Mutating a minibinder against a Kribbella acetyltransferase

The binder covered an exposed β-strand edge, both faces of the adjoining sheet and part of a neighboring helix on its target, a GNAT family acetyltransferase from Kribbella (possibly one domain of a larger protein). Every structure and binding effect described here was computed, not measured.

Target sequence: MVWVDRAASDSSMVYFGIFRDQALIGQIFLHDRDEQQREALVGYHVFSAAHRGTGTGTAALRLLQRYVVEQLPLKRIIVITSTDNRASQRLAMRCGFALAGAPSEDPDGLLYEWMVPLG

Starting binder sequence: IRLLAAHVEKKDGYYIVKTKEEEKPDLSKFSDLLLDKLEEIKKNKDGTYTVTYKVPPEEFDEVLIVLFKHLAN

Structure prediction before any mutation:
Amino acid sequence: MVWVDRAASDSSMVYFGIFRDQALIGQIFLHDRDEQQREALVGYHVFSAAHRGTGTGTAALRLLQRYVVEQLPLKRIIVITSTDNRASQRLAMRCGFALAGAPSEDPDGLLYEWMVPLG
Amino acid sequence: IRLLAAHVEKKDGYYIVKTKEEEKPDLSKFSDLLLDKLEEIKKNKDGTYTVTYKVPPEEFDEVLIVLFKHLAN
Repeated sequence: MVWVDRAASDSSMVYFGIFRDQALIGQIFLHDRDEQQREALVGYHVFSAAHRGTGTGTAALRLLQRYVVEQLPLKRIIVITSTDNRASQRLAMRCGFALAGAPSEDPDGLLYEWMVPLG
Repeated sequence: IRLLAAHVEKKDGYYIVKTKEEEKPDLSKFSDLLLDKLEEIKKNKDGTYTVTYKVPPEEFDEVLIVLFKHLAN
């Protein structure tokens, strides 16, 4: 289990445990925060296959979006995924992220952005 | 489902982990692992508490799991 997969490039992060009742079933986190641009990348991991495909990712991402609006001074949050990762693409779209092209460091990837509403 | 947050910063080869808690933490409920990593409990102006842990990179995953389970109870 890896909680910090971009630590070398990130000076601050916010980690969230995903709980179903009292059970820790996964993590969702903000990493690679850019304080000047007020943006961050989103990563997540569900620990068990039994919890994948159950709506857990959508629920967690929606809760993260609310936390960002209420608690963090961010203008946007970003999901980067591959063209082969349909589950991640669908998750982003279900949560209102919009496809915004390819990442500058990975022109073969997909960049989905969510512009944080003024709260 | 619900989320519990921990703010993490990498400094000087360690992870500095901070949580914000509504009530004064009760140290008698901390596991030995959390007590070992505990650096500071600070009362904030708004009446909440910031708890700070200093965690070596090799222990980060274990400590976060224990911390989140602790916060959930």

In the starting complex, the binder's first strand extended the target's sheet: binder Arg2, Leu4, Ala6 and Val8 formed backbone hydrogen bonds with target Phe19, Gly17, Tyr15 and Met13, respectively. Binder Ile1, Leu3 and His7 reached the target's helix, while the binder's second helix lay over target Tyr15 and Phe19. All mutations were in the binder. Each variant was built from and compared with the parent sequence, meaning the best design up to that point.

1. Predicted affinity for the target following Ala5Phe and Phe68Leu decreased, and the parent sequence was kept. Binder Ala5 had touched target Phe16, and binder Phe68 had covered target Tyr15, Phe16, Gly17 and Phe19. The variant had no reliable docked arrangement, so crowding at position 5 and lost coverage at 68 were only possible explanations.

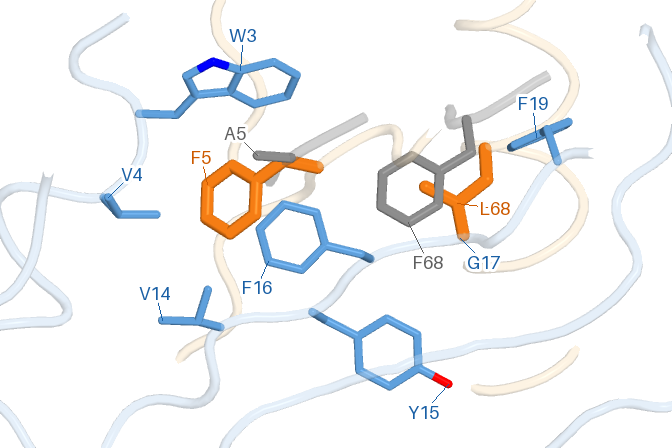
Phe68Leu and Ala5Phe near target Tyr15, Phe16 and Phe19, with old side chains gray, new ones orange and target residues blue. Only one of the repeated predictions is pictured each time, with dashes for its possible hydrogen bonds; the discussion ignores those that don't recur across predictions.

2. When Arg2Tyr and Ala5Val were modeled, the complex was stabilized, and this variant became the parent sequence. Binder Tyr2 kept the backbone bond to target Phe19, added packing against it and hydrogen-bonded to the backbone of target Asp21. Binder Val5 still touched target Phe16, and binder Ile65 gained contact with target Phe47. Extra nonpolar contact plausibly helped, though neither mutation could be credited alone.

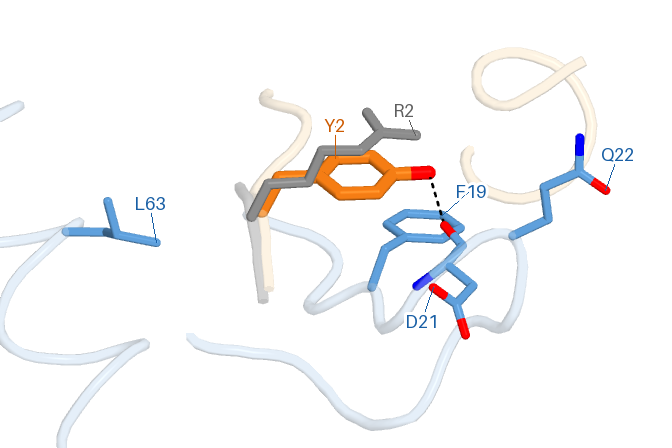
Arg2Tyr beside target Phe19, Asp21 and Gln22.

3. In the computed complex, the Ala72Asn variant bound more favorably than the parent sequence and replaced it. Like alanine, binder Asn72 rested on target Phe19 from the end of the second helix, but it also hydrogen-bonded to the backbone and side chain of target Gln22. A short amide can both donate and accept hydrogen bonds, which probably suited this polar loop.

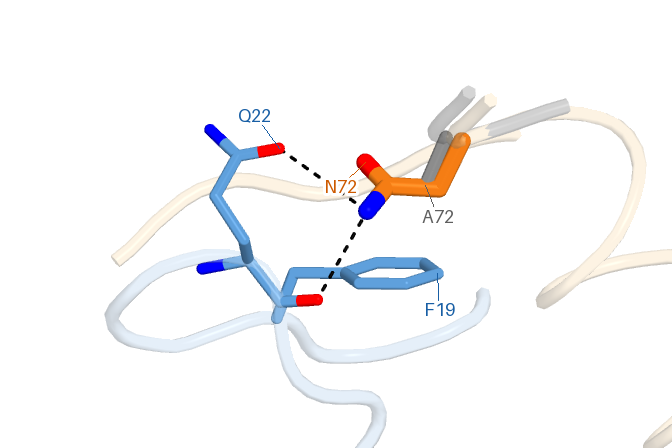
Ala72Asn with target Phe19 and Gln22.

4. Predicted binding with Ile1Met and Tyr2Arg worsened sharply, and both were discarded. Binder Ile1 had lain against target Arg20 and Ala59, and binder Tyr2 against target Phe19. The variant could not be placed with confidence. Arginine had been compatible with docking in the starting design, so its return alone did not readily explain the loss.

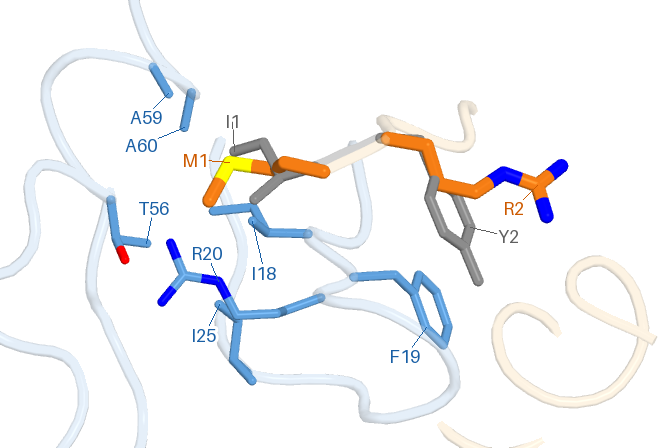
Ile1Met and Tyr2Arg near target Phe19, Arg20 and Ala59.

5. The thing to know about Tyr15Leu with Phe68Lys was that it greatly weakened the predicted interaction, so the parent sequence stood. The binder's own Tyr15, on its second strand, had touched target Met13, while binder Phe68 had covered target Tyr15 through Gly17, Phe19 and Leu24. No dependable complex emerged. Burying a charged lysine on that nonpolar patch would probably be costly, though the leucine may also have contributed.

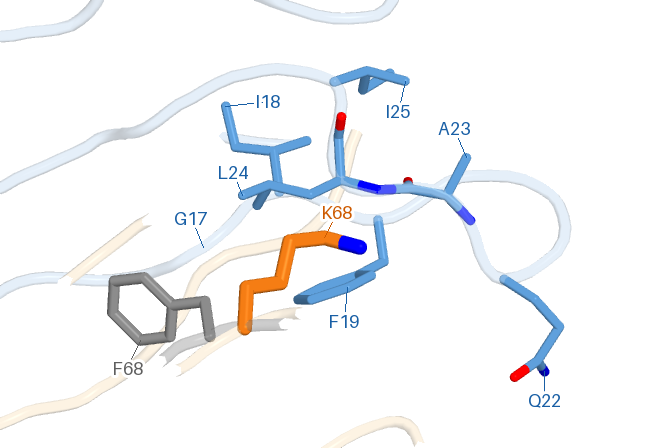
Phe68Lys near target Gly17, Phe19 and Leu24, with the variant laid onto the earlier design's pose.

6. The Tyr2Phe and Phe60Arg changes hurt predicted binding and were dropped. Binder Phe2 preserved both the backbone bond and the packing with target Phe19. In the second helix, binder position 60 exchanged packing on target Tyr15 for a hydrogen bond to it. The new charge or the missing tyrosine hydroxyl could have been responsible.

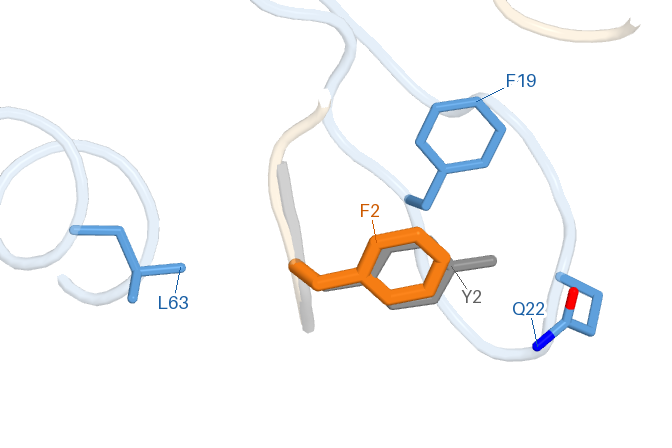
Tyr2Phe beside target Phe19 and Gln22.

7. Predicted affinity following Leu64Asp fell steeply relative to the parent sequence, which was retained. Binder Leu64 had packed on target Tyr15. Aspartate kept that contact and added hydrogen bonds to target Tyr15 and Gln27, but binder Val8 lost its packing on target Met13 and Tyr15, and binder Phe60 left target Tyr15. The new bonds apparently could not repay burying a carboxylate and loosening the nonpolar cluster around it.

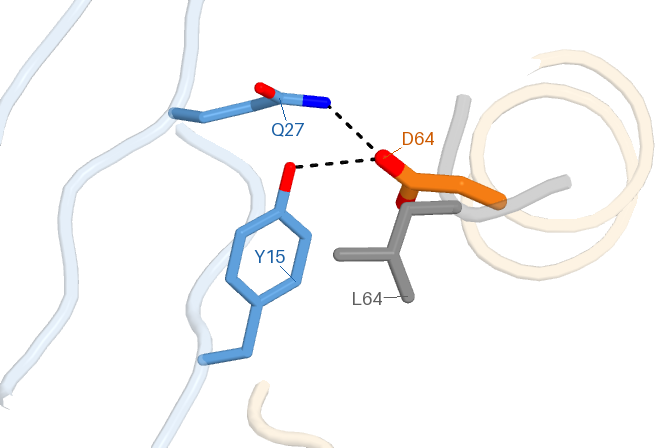
Leu64Asp with target Tyr15 and Gln27.

8. When Leu3Asn and Phe68Met were modeled, the complex was strongly destabilized, and the pair was rejected. Binder Leu3 had nestled among target Phe16, Ile18, Ile28 and Leu63, between sheet and helix, while binder Phe68 covered the sheet's other face. The variant's placement was uncertain, but a polar amide seemed a poor match for the leucine's hydrophobic pocket.

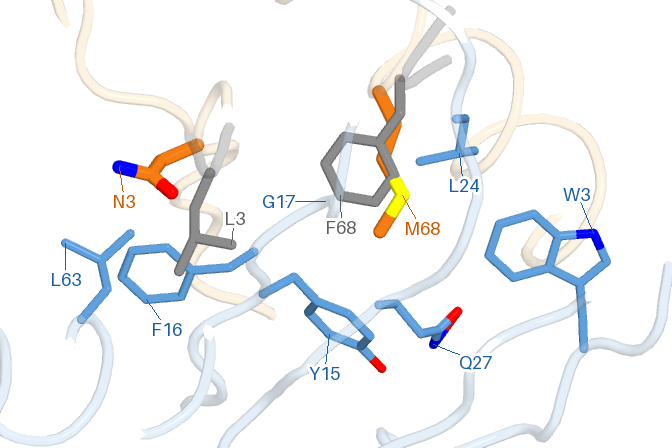
Phe68Met and Leu3Asn near target Tyr15, Phe16, Leu24 and Leu63.

9. In the calculations, the Leu4Tyr and Val8Trp variant bound far less favorably than the parent sequence and was set aside. Both positions belonged to the paired strand, where binder Leu4 had also packed on target Phe19, and binder Val8 on target Met13 and Tyr15. No trustworthy arrangement was found, perhaps because one or both large rings obstructed the pairing.

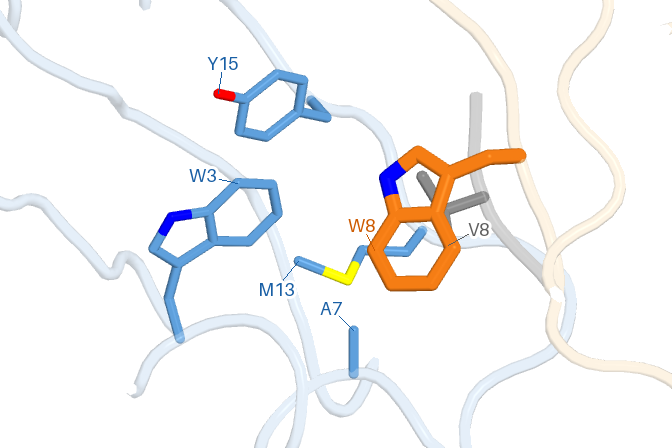
Val8Trp near target Met13 and Tyr15.

10. Predicted binding with Phe68Met and Lys69Ile improved, and both entered the parent sequence. Binder Met68 covered target Tyr15, Gly17, Phe19 and Leu24, giving up only Phe16. Binder Lys69 had packed on target Leu24, whereas isoleucine merely grazed target Leu24 and Phe19. Binder Val8 and Phe60 also lost target Tyr15, and binder Ile65 lost its packing on target Leu24, so the contacts did not explain the gain. Methionine's acceptability here did point to Leu3Asn as the likelier problem in variant 8.

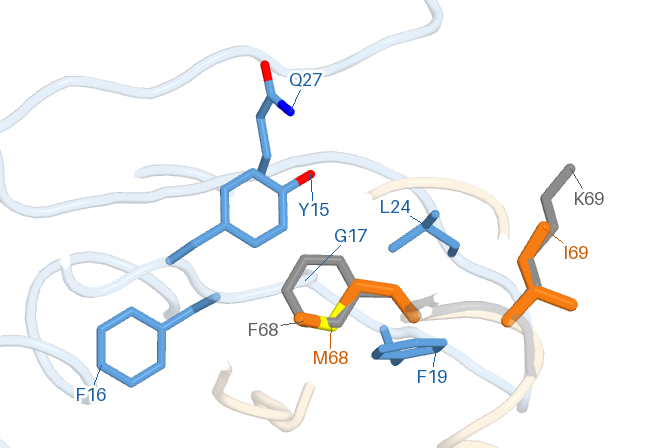
Phe68Met and Lys69Ile over target Tyr15, Gly17, Phe19 and Leu24.

11. Together, Tyr2Val and Ile65Gln greatly weakened the predicted interaction and were not kept. Binder Tyr2 had packed on target Phe19, while binder Ile65, in the second helix, had only brushed target Leu24. Without a credible docked structure the cause remained open, although valine offered much less surface to Phe19 than a ring did.

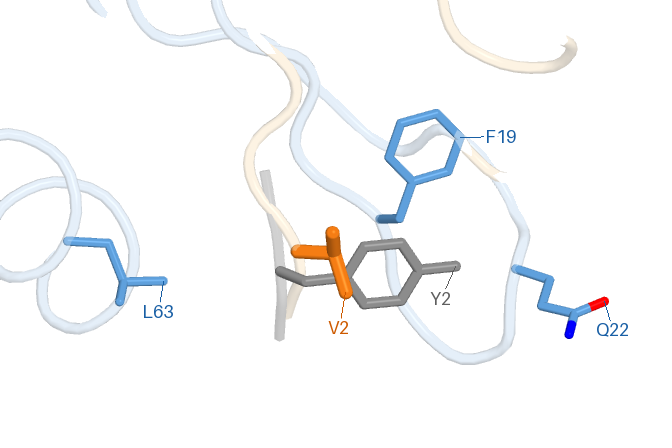
Tyr2Val near target Phe19 and Gln22.

12. The Ala6Leu change hurt predicted binding badly, leaving the parent sequence in place. Binder position 6 kept its backbone bond to target Tyr15, and leucine added no packing of its own. Binder Ile65 and Met68 even gained contacts with target Leu24 and Phe16, respectively. The contacts did not account for the loss, but a larger side chain may have strained the fit in the middle of the strand.

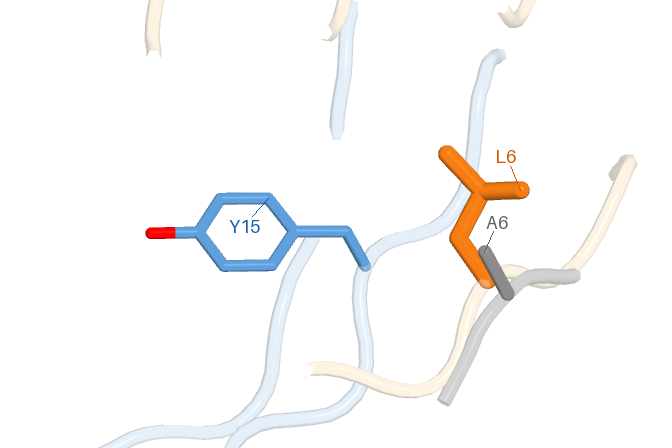
Ala6Leu beside target Tyr15.

13. Computed affinity following Ile1Tyr and Leu64Tyr decreased greatly, and the parent sequence was unchanged. Binder Tyr1 kept isoleucine's packing on target Arg20, Thr56 and Ala59, reached target Ile25 and hydrogen-bonded to target Arg20 and Thr56. Binder Tyr64 stayed on target Tyr15, added target Gln27 and bonded to the backbone of target Phe16 and Gly17. Nearby packing was reshuffled, with binder Val8 moving from target Met13 to Tyr15 and binder Met68 losing target Tyr15. The added bulk may have disturbed the fit despite the new bonds.

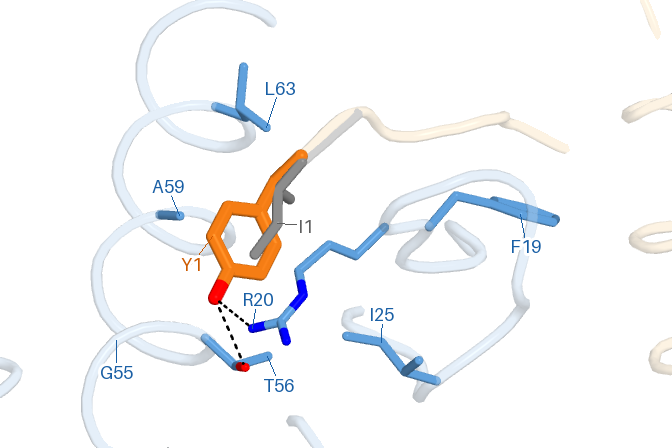
Ile1Tyr among target Arg20, Ile25, Thr56 and Ala59.

14. When Tyr2Leu and Lys10His were modeled, the complex was markedly destabilized, and neither was adopted. Binder Leu2 held the backbone bond to target Phe19 but no longer packed against it. Farther along the strand, binder position 10 traded contact with target Ser9 for a backbone bond to target Ser11, and binder Val8 and Phe60 regained target Tyr15. Losing the ring at position 2 was a plausible cause, though it was not tested alone.

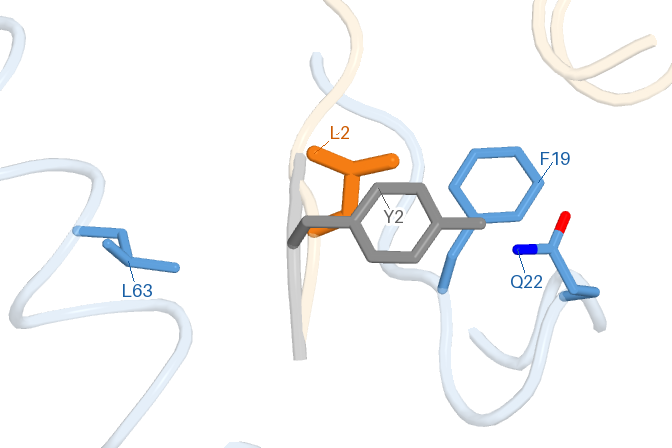
Tyr2Leu beside target Phe19 and Gln22.

15. The Leu4Phe and Lys10Ile variant was predicted to bind much less favorably than the parent sequence, which stayed. Binder Leu4 had paired with target Gly17 and packed on target Phe19, and binder Lys10 had touched target Ser9. The docking was unreliable, as in variant 9. Both placed a ring at position 4, hinting at limited room there, but each carried a second mutation.

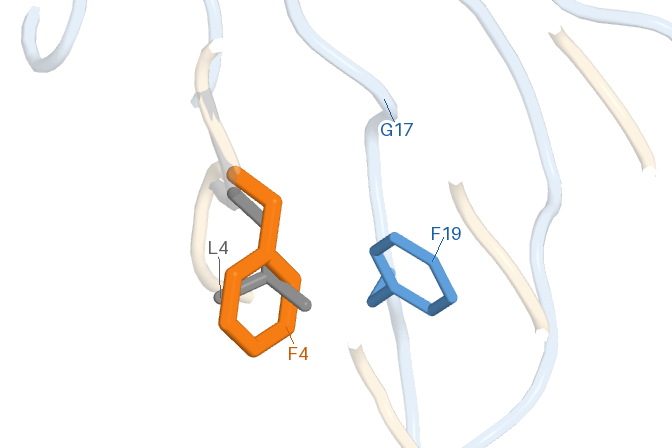
Leu4Phe near target Gly17 and Phe19.

16. Modeled binding with Ile1Tyr and Val8Pro worsened severely, and the variant was abandoned. Binder Tyr1 again added packing on target Ile25 and a hydrogen bond to target Thr56. Binder Pro8 touched target Met13 and Tyr15 but lost valine's backbone bond to Met13. The binder shifted, and its His7 lost a hydrogen bond to target Tyr67. Proline lacks a backbone amide hydrogen and probably frayed the pairing, although Tyr1 could have shared the blame.

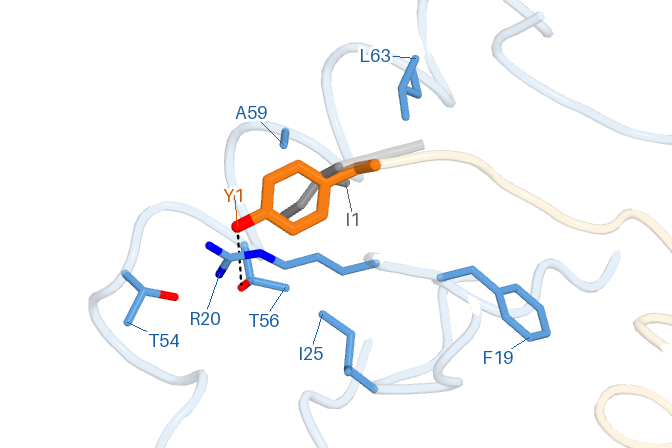
Ile1Tyr among target Arg20, Ile25, Thr56 and Ala59.

17. The combination of Lys10Phe and Phe60Met strengthened the predicted interaction and became the parent sequence. Binder Phe10 gave up lysine's contact with target Ser9 and only skimmed target Ser11. Binder Phe60 had touched target Met13 in the parent sequence, whereas methionine made no consistent target contact. These contacts did not explain the benefit, which may have arisen within the binder itself.

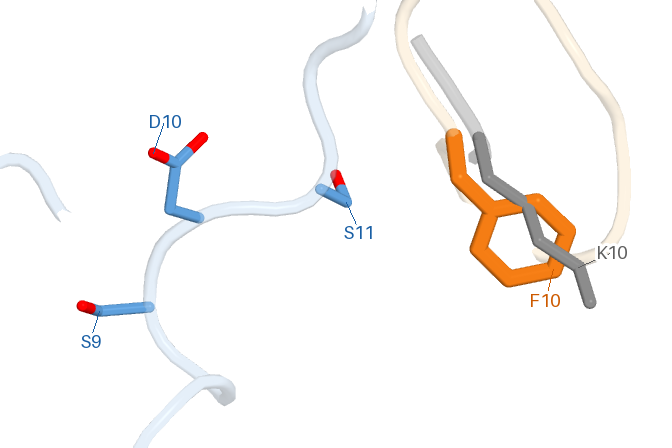
Lys10Phe near target Ser9, Asp10 and Ser11.

18. The Ile1Met and Val5Lys changes hurt predicted binding and were not carried forward. Binder Met1 kept target Thr56 and Ala59 but exchanged target Arg20 for Ile18 and Ala60. Binder Lys5 retained valine's packing on target Phe16 and Tyr67, added target Val14 and hydrogen-bonded to Tyr67, while binder His7 lost its own bond to that tyrosine. Lysine may have displaced the histidine and brought charge onto an aromatic patch, but methionine's share was unresolved.

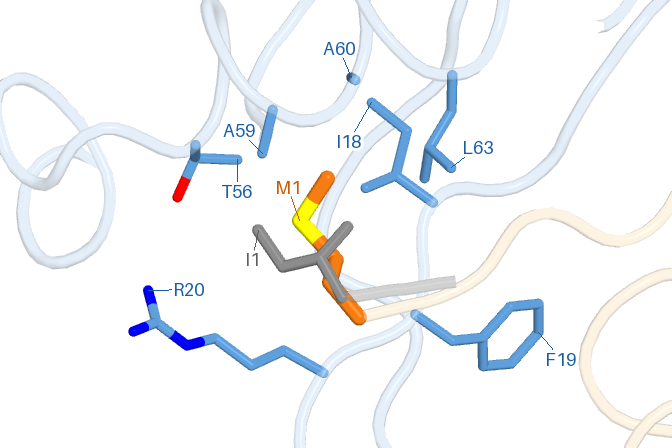
Ile1Met among target Ile18, Arg20, Thr56, Ala59 and Ala60.

The best design overall was variant 17, carrying Arg2Tyr, Ala5Val, Lys10Phe, Phe60Met, Phe68Met, Lys69Ile and Ala72Asn. It was predicted to bind far better than the starting design, with a confidently modeled interface.

Final binder sequence: IYLLVAHVEFKDGYYIVKTKEEEKPDLSKFSDLLLDKLEEIKKNKDGTYTVTYKVPPEEMDEVLIVLMIHLNN

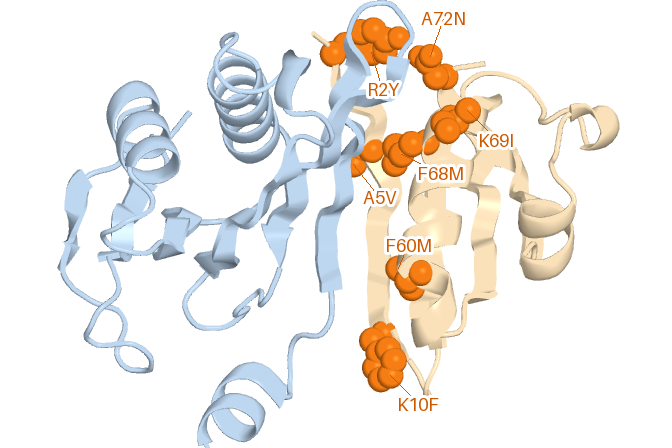
The whole final complex, with the target pale blue, the binder pale orange and side chains that differ from the start as orange spheres.

For this target, the predictions favored an unbroken binder strand, paired through positions 2, 4, 6 and 8 with target Phe19, Gly17, Tyr15 and Met13. Its preferred side chains were tyrosine at 2 and leucine at 4 against target Phe19, a small alanine at 6 and valine at 8. On the other face, they favored Ile1 against the target's helix, Leu3 in the hydrophobic pocket, a compact Val5 on target Phe16 and His7 bonded to target Tyr67. From the binder's second helix, they favored nonpolar Leu64, Met68 and Ile69 over target Tyr15, Phe19 and Leu24, with polar Asn72 reaching target Gln22. Binder Phe10 and Met60 were favored as a pair, without a clear interface role.

The clearest things to avoid, each tested alone, were aspartate at binder position 64 and leucine at 6. Paired mutations also argued, less directly, against rings at 4, tyrosine at 1 or 64, aliphatic residues at 2, asparagine at 3, proline or tryptophan at 8, and positive charge at 5, 60 or 68. Added hydrogen bonds were favored at the polar rim, but not where they came with disturbed packing or strand pairing.